User: What is the target, and where does the binder sit on it?

Target: MTRFPAHFAHEGIWEGKYRHLAVDGTEEGRFRSRVTCEFPQKDGVIYRQTTELWTPEGAYSKAGFDGLDRGDHLFYDSPTFHGRSWETEGGHLMLNLIRKDEPGAYFVELIIMGEGGKHRARTWHWFKDGQIYRRTLCEESRVV

Starting minibinder, 66 residues: EELSDKSLEQLVTEAADFPFGNGYVEIRFPNPKKDKKKFIKKLKKRAKEKGSIGAAYILKKVEKQD

Predicted complex (target, then binder):
């Protein structure tokens, strides 16, 4: 019931933007986003995320993944990534996802909920062999 | 109107290289006839030249949409 309470606080639908930045701060891309966070708590699936993205020119993608209970973290295992998410002091979320098909490639995401639970910021840091090569900044507002 | 190469490359990266775990993926284009061909060409290049498992997986899913 209260497993992963900081994750559960994100239940709902979030709309905003993803911005991909080069290390020097140059914007490499932008998407409008809608992220649906669900907590089915069935068949070992604690968390389900559906991410919808629109390019500025109207192309669209939709993909999802499931987080499985592993006690002190959620576990993610897809055809191309494996990794985990956990809760930090202060109720923040951290994710660490490792590429299966590119040795040494991984990314780390910090998710911080704003006051009142109406806004959140997500920052992704992309690494190859320990060296950062991209950041992704997401600013989102709750719509449900 | 066609998607720019920049927009297509960003979409390829997002669709092919980001996490997805439940097997579901959907891609739509504003100009499907031309944009889908370019998107598939970029995915094939990434799957073959970079060895991208994600690109190969998305390619399989997008081709099944037709």
């Amino acid at each position: 019931m209260t497993r992963f309470p900081a994750h559960f606080a994100h239940e709902g639908i979030w709309e905003g933007k993803y911005r991909h930045l080069a290390v020097d701060g140059t914007e490499e891309g932008r998407f409008r986003s809608r992220v649906t966070c669900e907590f089915p708590q069935k068949d070992g699936v604690i968390y389900r995320q559906t991410t919808e993205l629109w390019t500025p020119e109207g192309a669209y993608s939709k993909a999802g993944f499931d987080g499985l209970d592993r006690g002190d973290h959620l576990f993610y295992d897809s055809p191309t990534f494996h990794g985990r998410s956990w809760e930090t002091e202060g109720g923040h979320l951290m994710l660490n996802l490792i590429r299966k098909d590119e040795p040494g490639a991984y990314f780390v995401e910090l998710i911080i909920m704003g006051e009142g639970g109406k806004h959140r910021a997500r920052t992704w840091h992309w690494f190859k062999d320990g060296q950062i090569y991209r950041r992704t900044l997401c600013e989102e507002s709750r719509v449900v | 109107e066609e998607l720019s190469d920049k927009s297509l490359e960003q979409l390829v990266t997002e669709a092919a290289d980001f996490p997805f775990g439940n097997g579901y993926v959907e891609i739509r284009f504003p100009n499907p006839k031309k944009d889908k061909k370019k998107f598939i060409k970029k995915l094939k290049k990434r799957a073959k030249e970079k060895g991208s498992i994600g690109a190969a997986y998305i390619l399989k899913k997008v081709e099944k949409q037709d």

Advisor: The target is a DUF3598 domain-containing protein from Alphaproteobacteria. The site includes a strand running through target Y60, K62 and G64, which pairs with the binder's backbone, a hydrophobic patch around F81, L97 and F107, and loops bearing E57, T80 and D101. All structures and effects here come from computational prediction, with nothing measured.

User: The first candidate has T13Q and A16I, in helix 1. Binder T13 grazes target R134, and A16 has no steady contact. Would they tighten or loosen the predicted grip?

Advisor: Tighten it, so both are carried forward. Q13 has no steady contact, and I16 brushes target R99 and D101. Binder L11 and N22 gain packing on target A59 and F65, while binder S7 loses its hydrogen bond to target T55. The mutated residues touch too little to explain the gain.

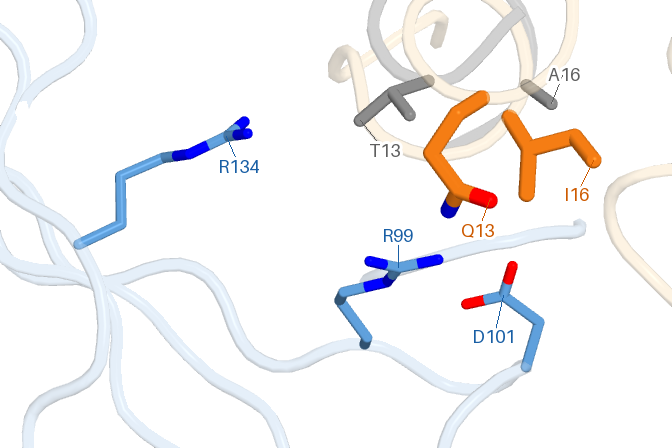
A16I and T13Q near target R99, D101 and R134, with old side chains gray, new ones orange and target residues blue. Here and below, any dashes link polar atoms that lie close in one sampled model; the text goes by what most predictions agree on, which may be fewer bonds.

User: In the binder, loop residue L3 rests on target E57 and A59, and strand residue R28 packs and pairs backbones with target Y60. How does L3Y with R28F stack up against the running best?

Advisor: Far behind it in predicted binding. The model cannot place this binder reliably, so there are no new contacts to read. Either aromatic ring may fit poorly at this end of the site.

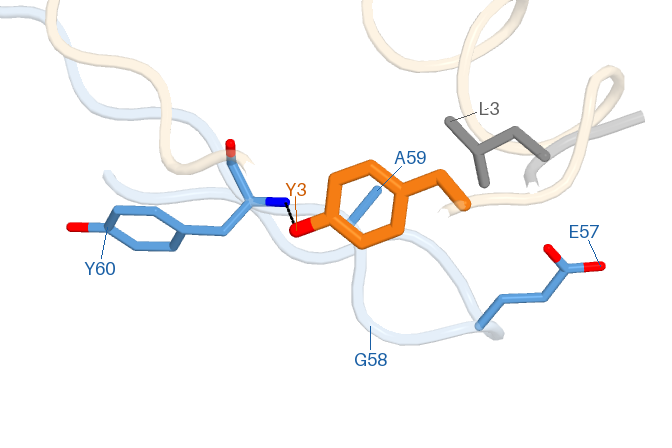
L3Y beside target E57, A59 and Y60.

User: Binder Q10 skims target E28, G29 and F31. In the loop after helix 1, P19 packs on target F81 and L97, and F20 on target A63. Gain, loss or no change from Q10H, P19F and F20L?

Advisor: A large predicted loss, with no dependable pose. Proline restricts the backbone, so replacing it may unsettle the loop, though three simultaneous mutations leave the cause open.

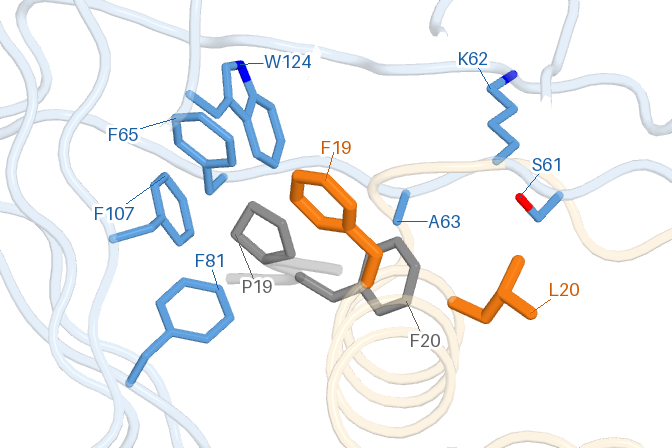
P19F and F20L, laid onto the earlier pose, near target A63, F81 and F107.

User: Tell me if L3K with F20N compromises binding. They replace the side chains lying on target E57 and A59, and on target A63.

Advisor: Yes, predicted binding is compromised. Binder K3 finds no steady partner, despite the acidic target E57 nearby. N20 hydrogen-bonds to target T80, and binder S7 gains packing on E57. These contacts perhaps fail to repay the loss of two hydrophobic side chains.

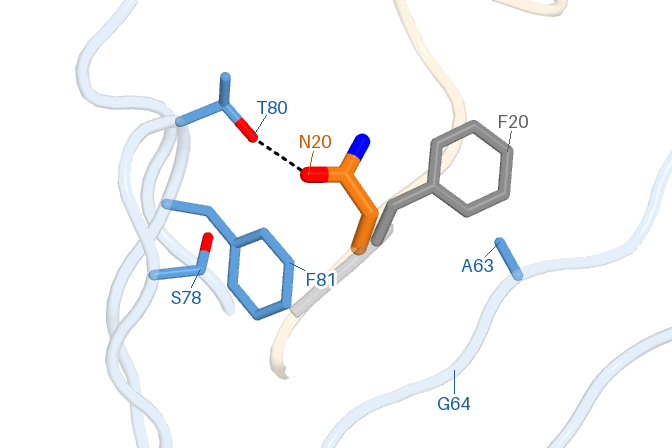
F20N near target A63, S78 and T80.

User: Binder E14, in helix 1, hydrogen-bonds to target H20, packs on F31 and forms a salt bridge with R134. Binder E26 pairs backbones with target K62. Is E14I with E26F expected to keep, gain or lose binding?

Advisor: Likely to keep it, and the running best stands. I14 retains only the packing on target F31. F26 keeps the backbone bond and lies on target Y60, while binder I27 gains packing on target S61. Either the added packing offsets the lost polar bonds, or those bonds contribute little.

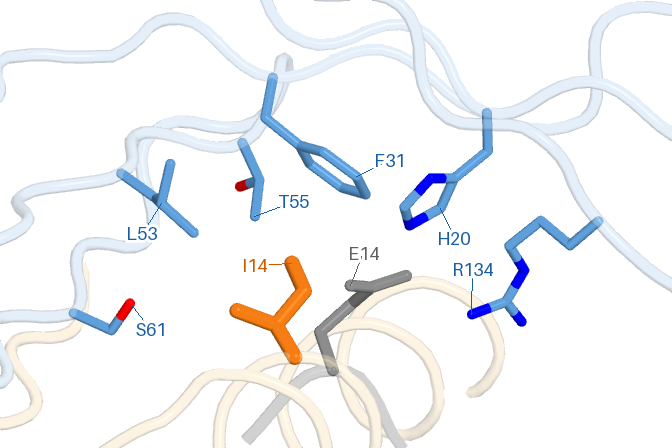
E14I near target H20, F31 and R134.

User: Describe the change in predicted affinity from E14R and E26W, which replace those same glutamates facing target R134 and K62.

Advisor: Predicted affinity falls. R14 packs on target F31 and L53 and hydrogen-bonds to S61, and W26 keeps the backbone bond. However, binder N22 loses its hold on target G64 and F65. Since isoleucine and phenylalanine are tolerated here, the trouble may be greater bulk, or a positive charge near target R134.

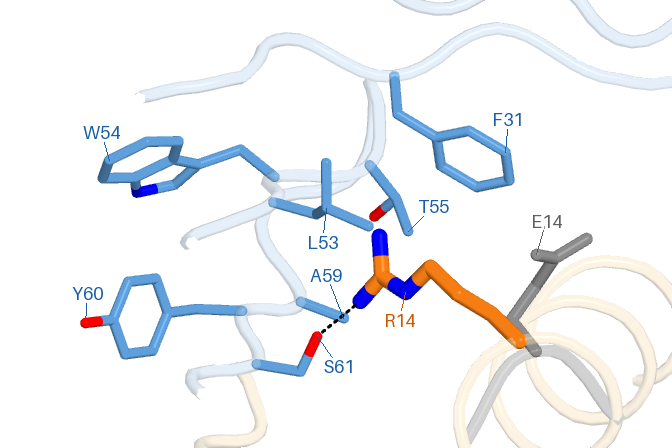
E14R near target F31, L53 and S61.

User: Binder E26 pairs with target K62, loop residue P30 sits on target G58 and A59, and Y57 in helix 3 covers target P79 and T80. Would E26Q, P30L and Y57D tighten or loosen the grip?

Advisor: Loosen it greatly, the prediction says, leaving no trustworthy pose. Position 26 accepts phenylalanine, which casts more suspicion on losing the rigid proline or trading tyrosine's broad ring for a small charge.

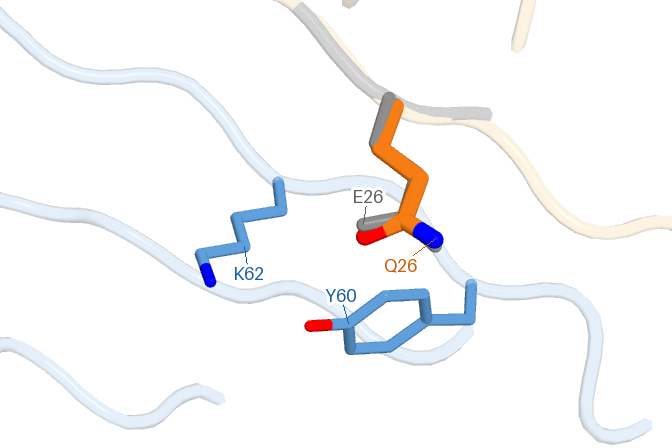
E26Q beside target Y60 and K62.

User: Binder L3 lies on target E57 and A59, and strand residue I27 lightly touches target Y60 and S61. How does L3I with I27A compare with the running best?

Advisor: Far behind it in the prediction, with no settled placement. Alanine may remove bulk that supports the binder's strand, or isoleucine's branching may suit position 3 poorly.

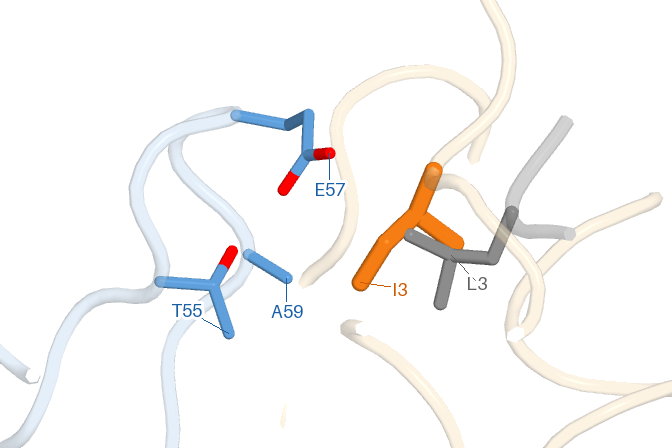
L3I near target T55, E57 and A59.

User: Gain, loss or no change from E14D and F20L? Binder E14 meets target H20, F31 and R134, and F20 meets target A63.

Advisor: No real change is predicted, so neither is kept. D14 retains target F31 and the R134 salt bridge but loses H20. L20 packs on target T80, and its backbone hydrogen-bonds to S78. Tolerance of F20L here suggests that Q10H or P19F drives the earlier loss.

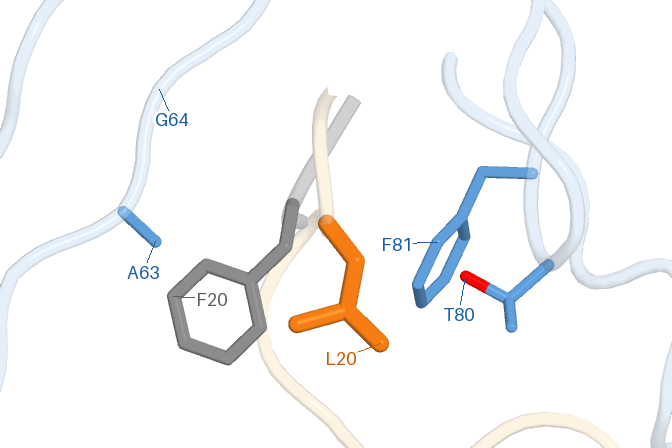
F20L near target A63, T80 and F81.

User: In the binder's loop, F18 packs on target Y18, L53 and W124, and F20 on target A63. Tell me if F18Q with F20V compromises binding.

Advisor: It doesn't; it strengthens predicted binding, and this becomes the running best. Q18 packs on target L53 and A63 and hydrogen-bonds to S61, while the V20 backbone bonds to target S78. Smaller side chains may let the loop settle against the target, though neither mutation can be credited alone.

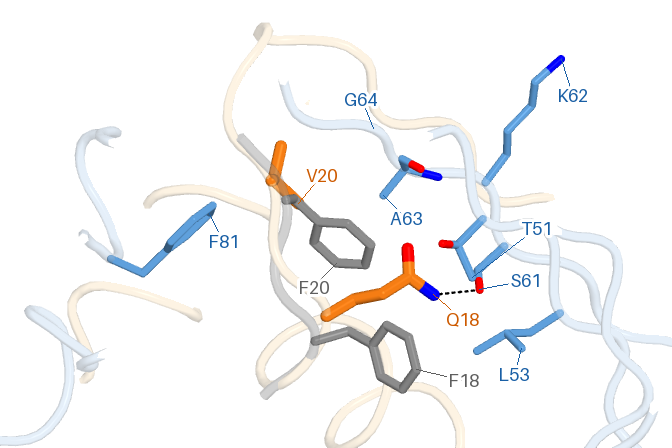
F20V and F18Q near target L53, S61 and A63.

User: Binder S52, just before helix 3, has no steady contact, and G54, within it, grazes target D101. Are S52N and G54T expected to keep, gain or lose binding?

Advisor: Likely to gain binding, and both are carried forward. N52 packs against target D101 and hydrogen-bonds to it, while T54 packs on T80 and D101. Binder V20 gains packing on target A63 and T80, although binder S4 loses its bonds to target E57. The larger polar side chains plausibly close a gap beside the target's loops.

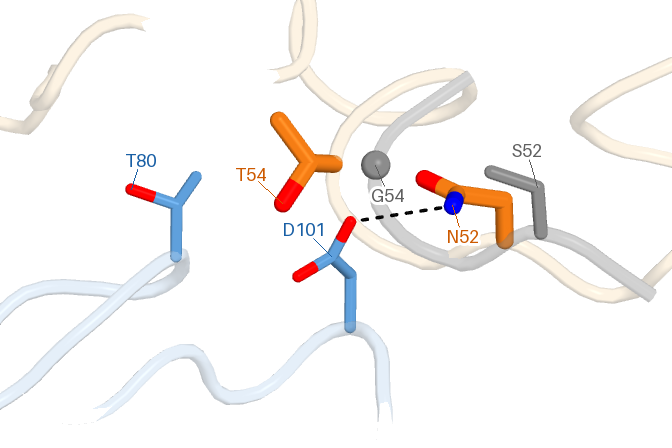
G54T and S52N beside target T80 and D101.

User: Binder P19 now packs on target F65, F81, L97 and F107, and G21 pairs backbones with target G64. What happens to predicted affinity with P19I and G21S?

Advisor: It falls sharply. I19 reaches only target F81 and F107. S21 keeps the backbone bond and adds another to target G64, but binder V20 loses its packing on target A63 and T80. The loop's shape probably depends on proline's ring, glycine's freedom to bend, or both.

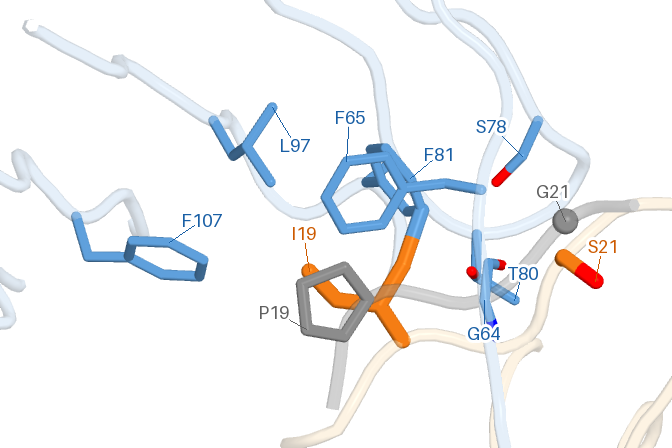
P19I and G21S near target G64, F65, F81 and L97.

User: Binder Q13 brushes target R99, and G21 has that backbone bond to target G64. Would Q13L and G21N tighten or loosen the grip?

Advisor: Loosen it severely, in a prediction with no reliable pose. Position 13 contributes little contact, so the likelier cause is a side chain at 21, consistent with the G21S candidate.

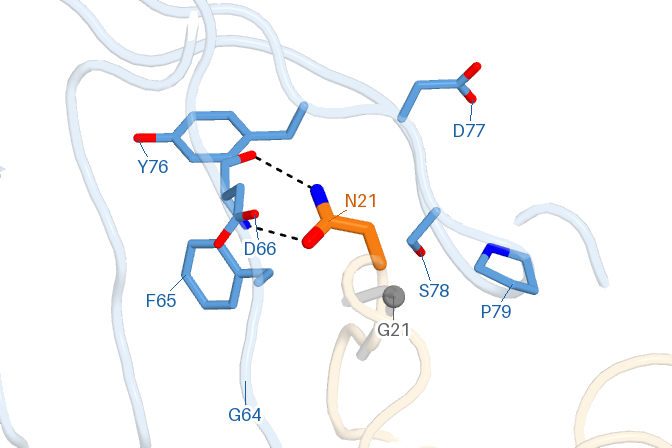
G21N near target G64, D66 and S78.

User: Binder K38 in helix 2 and K61 in helix 3 have no steady target contact. How does K38R with K61A stack up against the running best?

Advisor: Roughly level in predicted binding, so the running best stays. Neither new residue engages the target, which presumably explains the indifference.

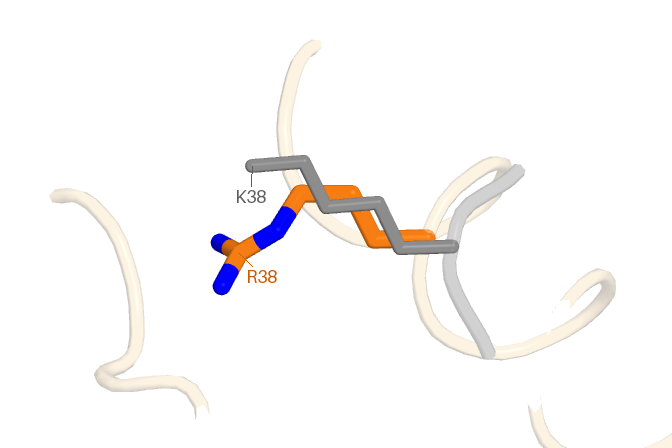
K38R, with no target residue close enough to draw.

User: Binder loop residue Y24 pairs backbones with target G64, I27 packs on target S61, and I53 in helix 3 packs on target K100 and D101. Gain, loss or no change from Y24L, I27V and I53V?

Advisor: A predicted gain, and all three join the running best. L24 keeps the backbone bond and packs on target T50 and K62, and binder E26 gains a salt bridge to K62. V27 only skims target Y60 and S61, while V53 keeps both partners. Leucine may fit beside the lysine better than a ring does, though the valines could also contribute.

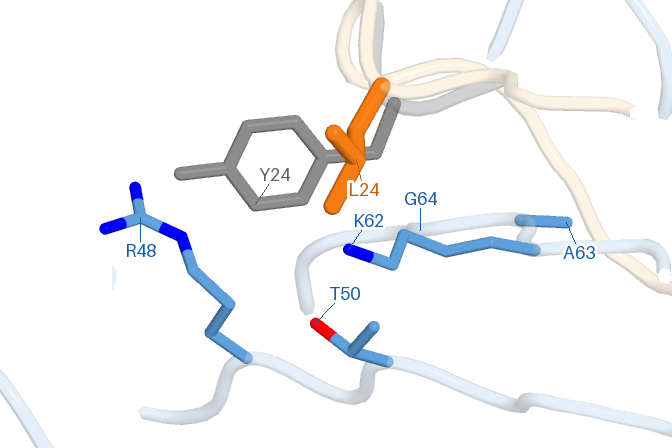
Y24L near target T50, K62 and G64.

User: Binder L11 in helix 1 rests on target A59, V53 on target K100 and D101, and Y57 on target P79 and T80. Tell me if L11F, V53F and Y57H compromise binding.

Advisor: Yes, predicted binding is badly compromised. F11 spreads across target T55, A59, Y60 and S61, and F53 and H57 keep the old partners. Yet binder V20 loses packing on target A63 and T80, and binder N22 on target D66. The added bulk may lever the central loop out of place.

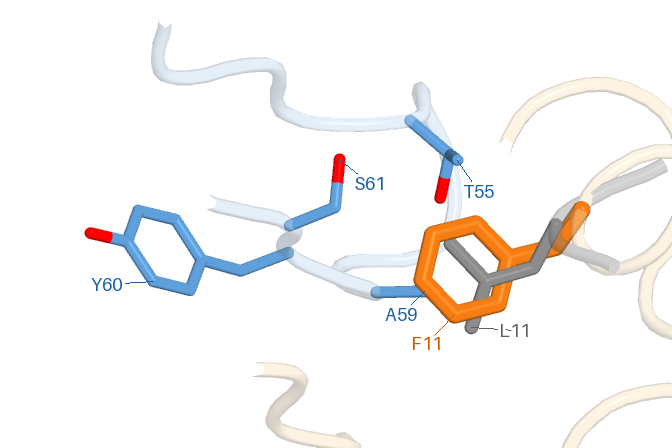
L11F near target T55, A59, Y60 and S61.

User: Binder Q18 packs on target L53, V27 skims target Y60 and S61, and R28 packs and pairs with Y60. Are Q18D, V27T and R28K expected to keep, gain or lose binding?

Advisor: Likely to lose a great deal, with no credible pose. Aspartate puts a charge beside hydrophobic target L53, threonine makes the strand more polar, and lysine lacks arginine's flat end for lying against a ring. Any of these could be responsible.

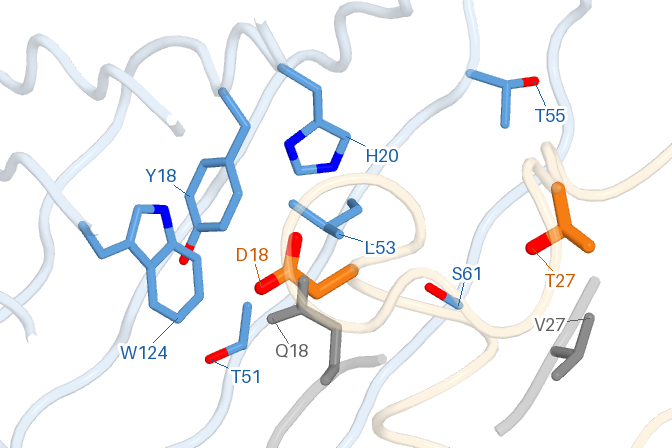
Q18D and V27T, laid onto the earlier pose, near target Y18, L53 and S61.

User: Binder L24 packs on target T50 and K62 and pairs with G64. Binder E26 packs on target Y60 and holds K62 by backbone bond and salt bridge. Describe the change in predicted affinity from L24F and E26Q.

Advisor: Predicted affinity falls. F24 keeps only its packing on target K62, and Q26 only its backbone bond. Binder N22 also loses its hydrogen bond to target D66. Restoring a ring at 24 and removing the charge at 26 seems to undo the earlier improvement around K62.

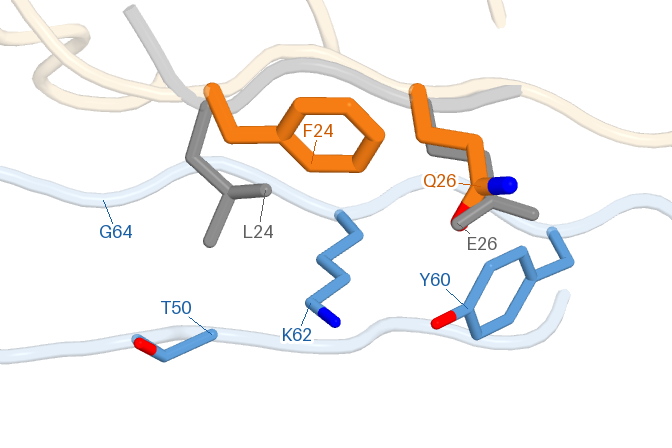
L24F and E26Q near target T50, Y60 and K62.

User: Binder P19 sits among target F65, F81, L97 and F107, and Y57 covers target P79 and T80. Would P19S and Y57K tighten or loosen the grip?

Advisor: Loosen it drastically, by prediction, with no convincing placement. Serine offers the hydrophobic patch little, and lysine has no ring to lay on target P79, so both may cost packing.

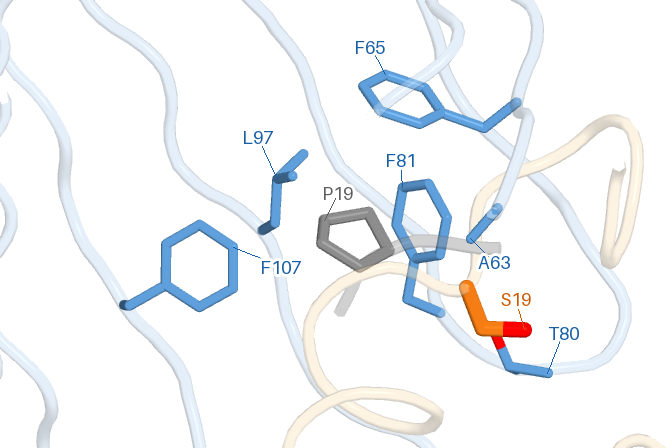
P19S, laid onto the earlier pose, near target F65, F81, L97 and F107.

User: Which design comes out best overall?

Advisor: The one carrying T13Q, A16I, F18Q, F20V, Y24L, I27V, S52N, I53V and G54T. Its modelled interface is confident, and its predicted binding is far better than the start's.

Final sequence: EELSDKSLEQLVQEAIDQPVGNGLVEVRFPNPKKDKKKFIKKLKKRAKEKGNVTAAYILKKVEKQD

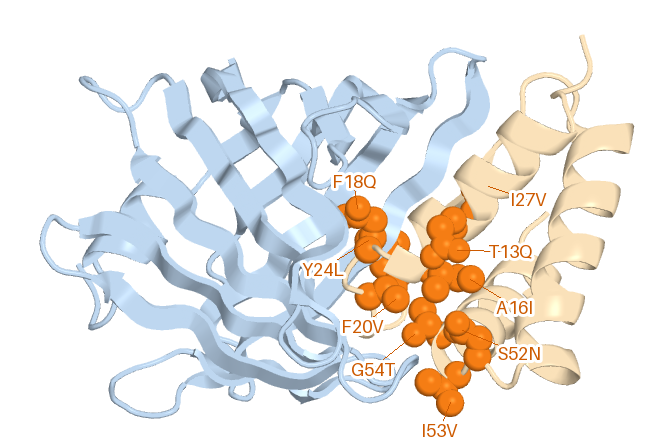
The whole final complex, with the target pale blue, the binder pale orange and side chains that differ from the start as orange spheres.

User: What does this target want from a binder?

Advisor: The predictions favor backbone pairing from binder positions 21, 22, 24, 26 and 28 to target G64, K62 and Y60, with P19 on the hydrophobic patch and glycine at 21. They favor glutamine at 18 with valine at 20, and leucine at 24 with glutamate at 26 around target K62. Near the target's T80 and D101 loops, they favor polar N52 and T54, a compact hydrophobic residue at 53 and tyrosine at 57. Binder position 14 accepts an acid or isoleucine, and D17, never varied, forms salt bridges with target R99 and R134.

They disfavor replacing binder L3, P19, G21, R28 or Y57, making position 27 tiny or polar, and adding bulky rings at 11 and 53 together. Mutations always come in groups here, so each single-position preference remains an inference.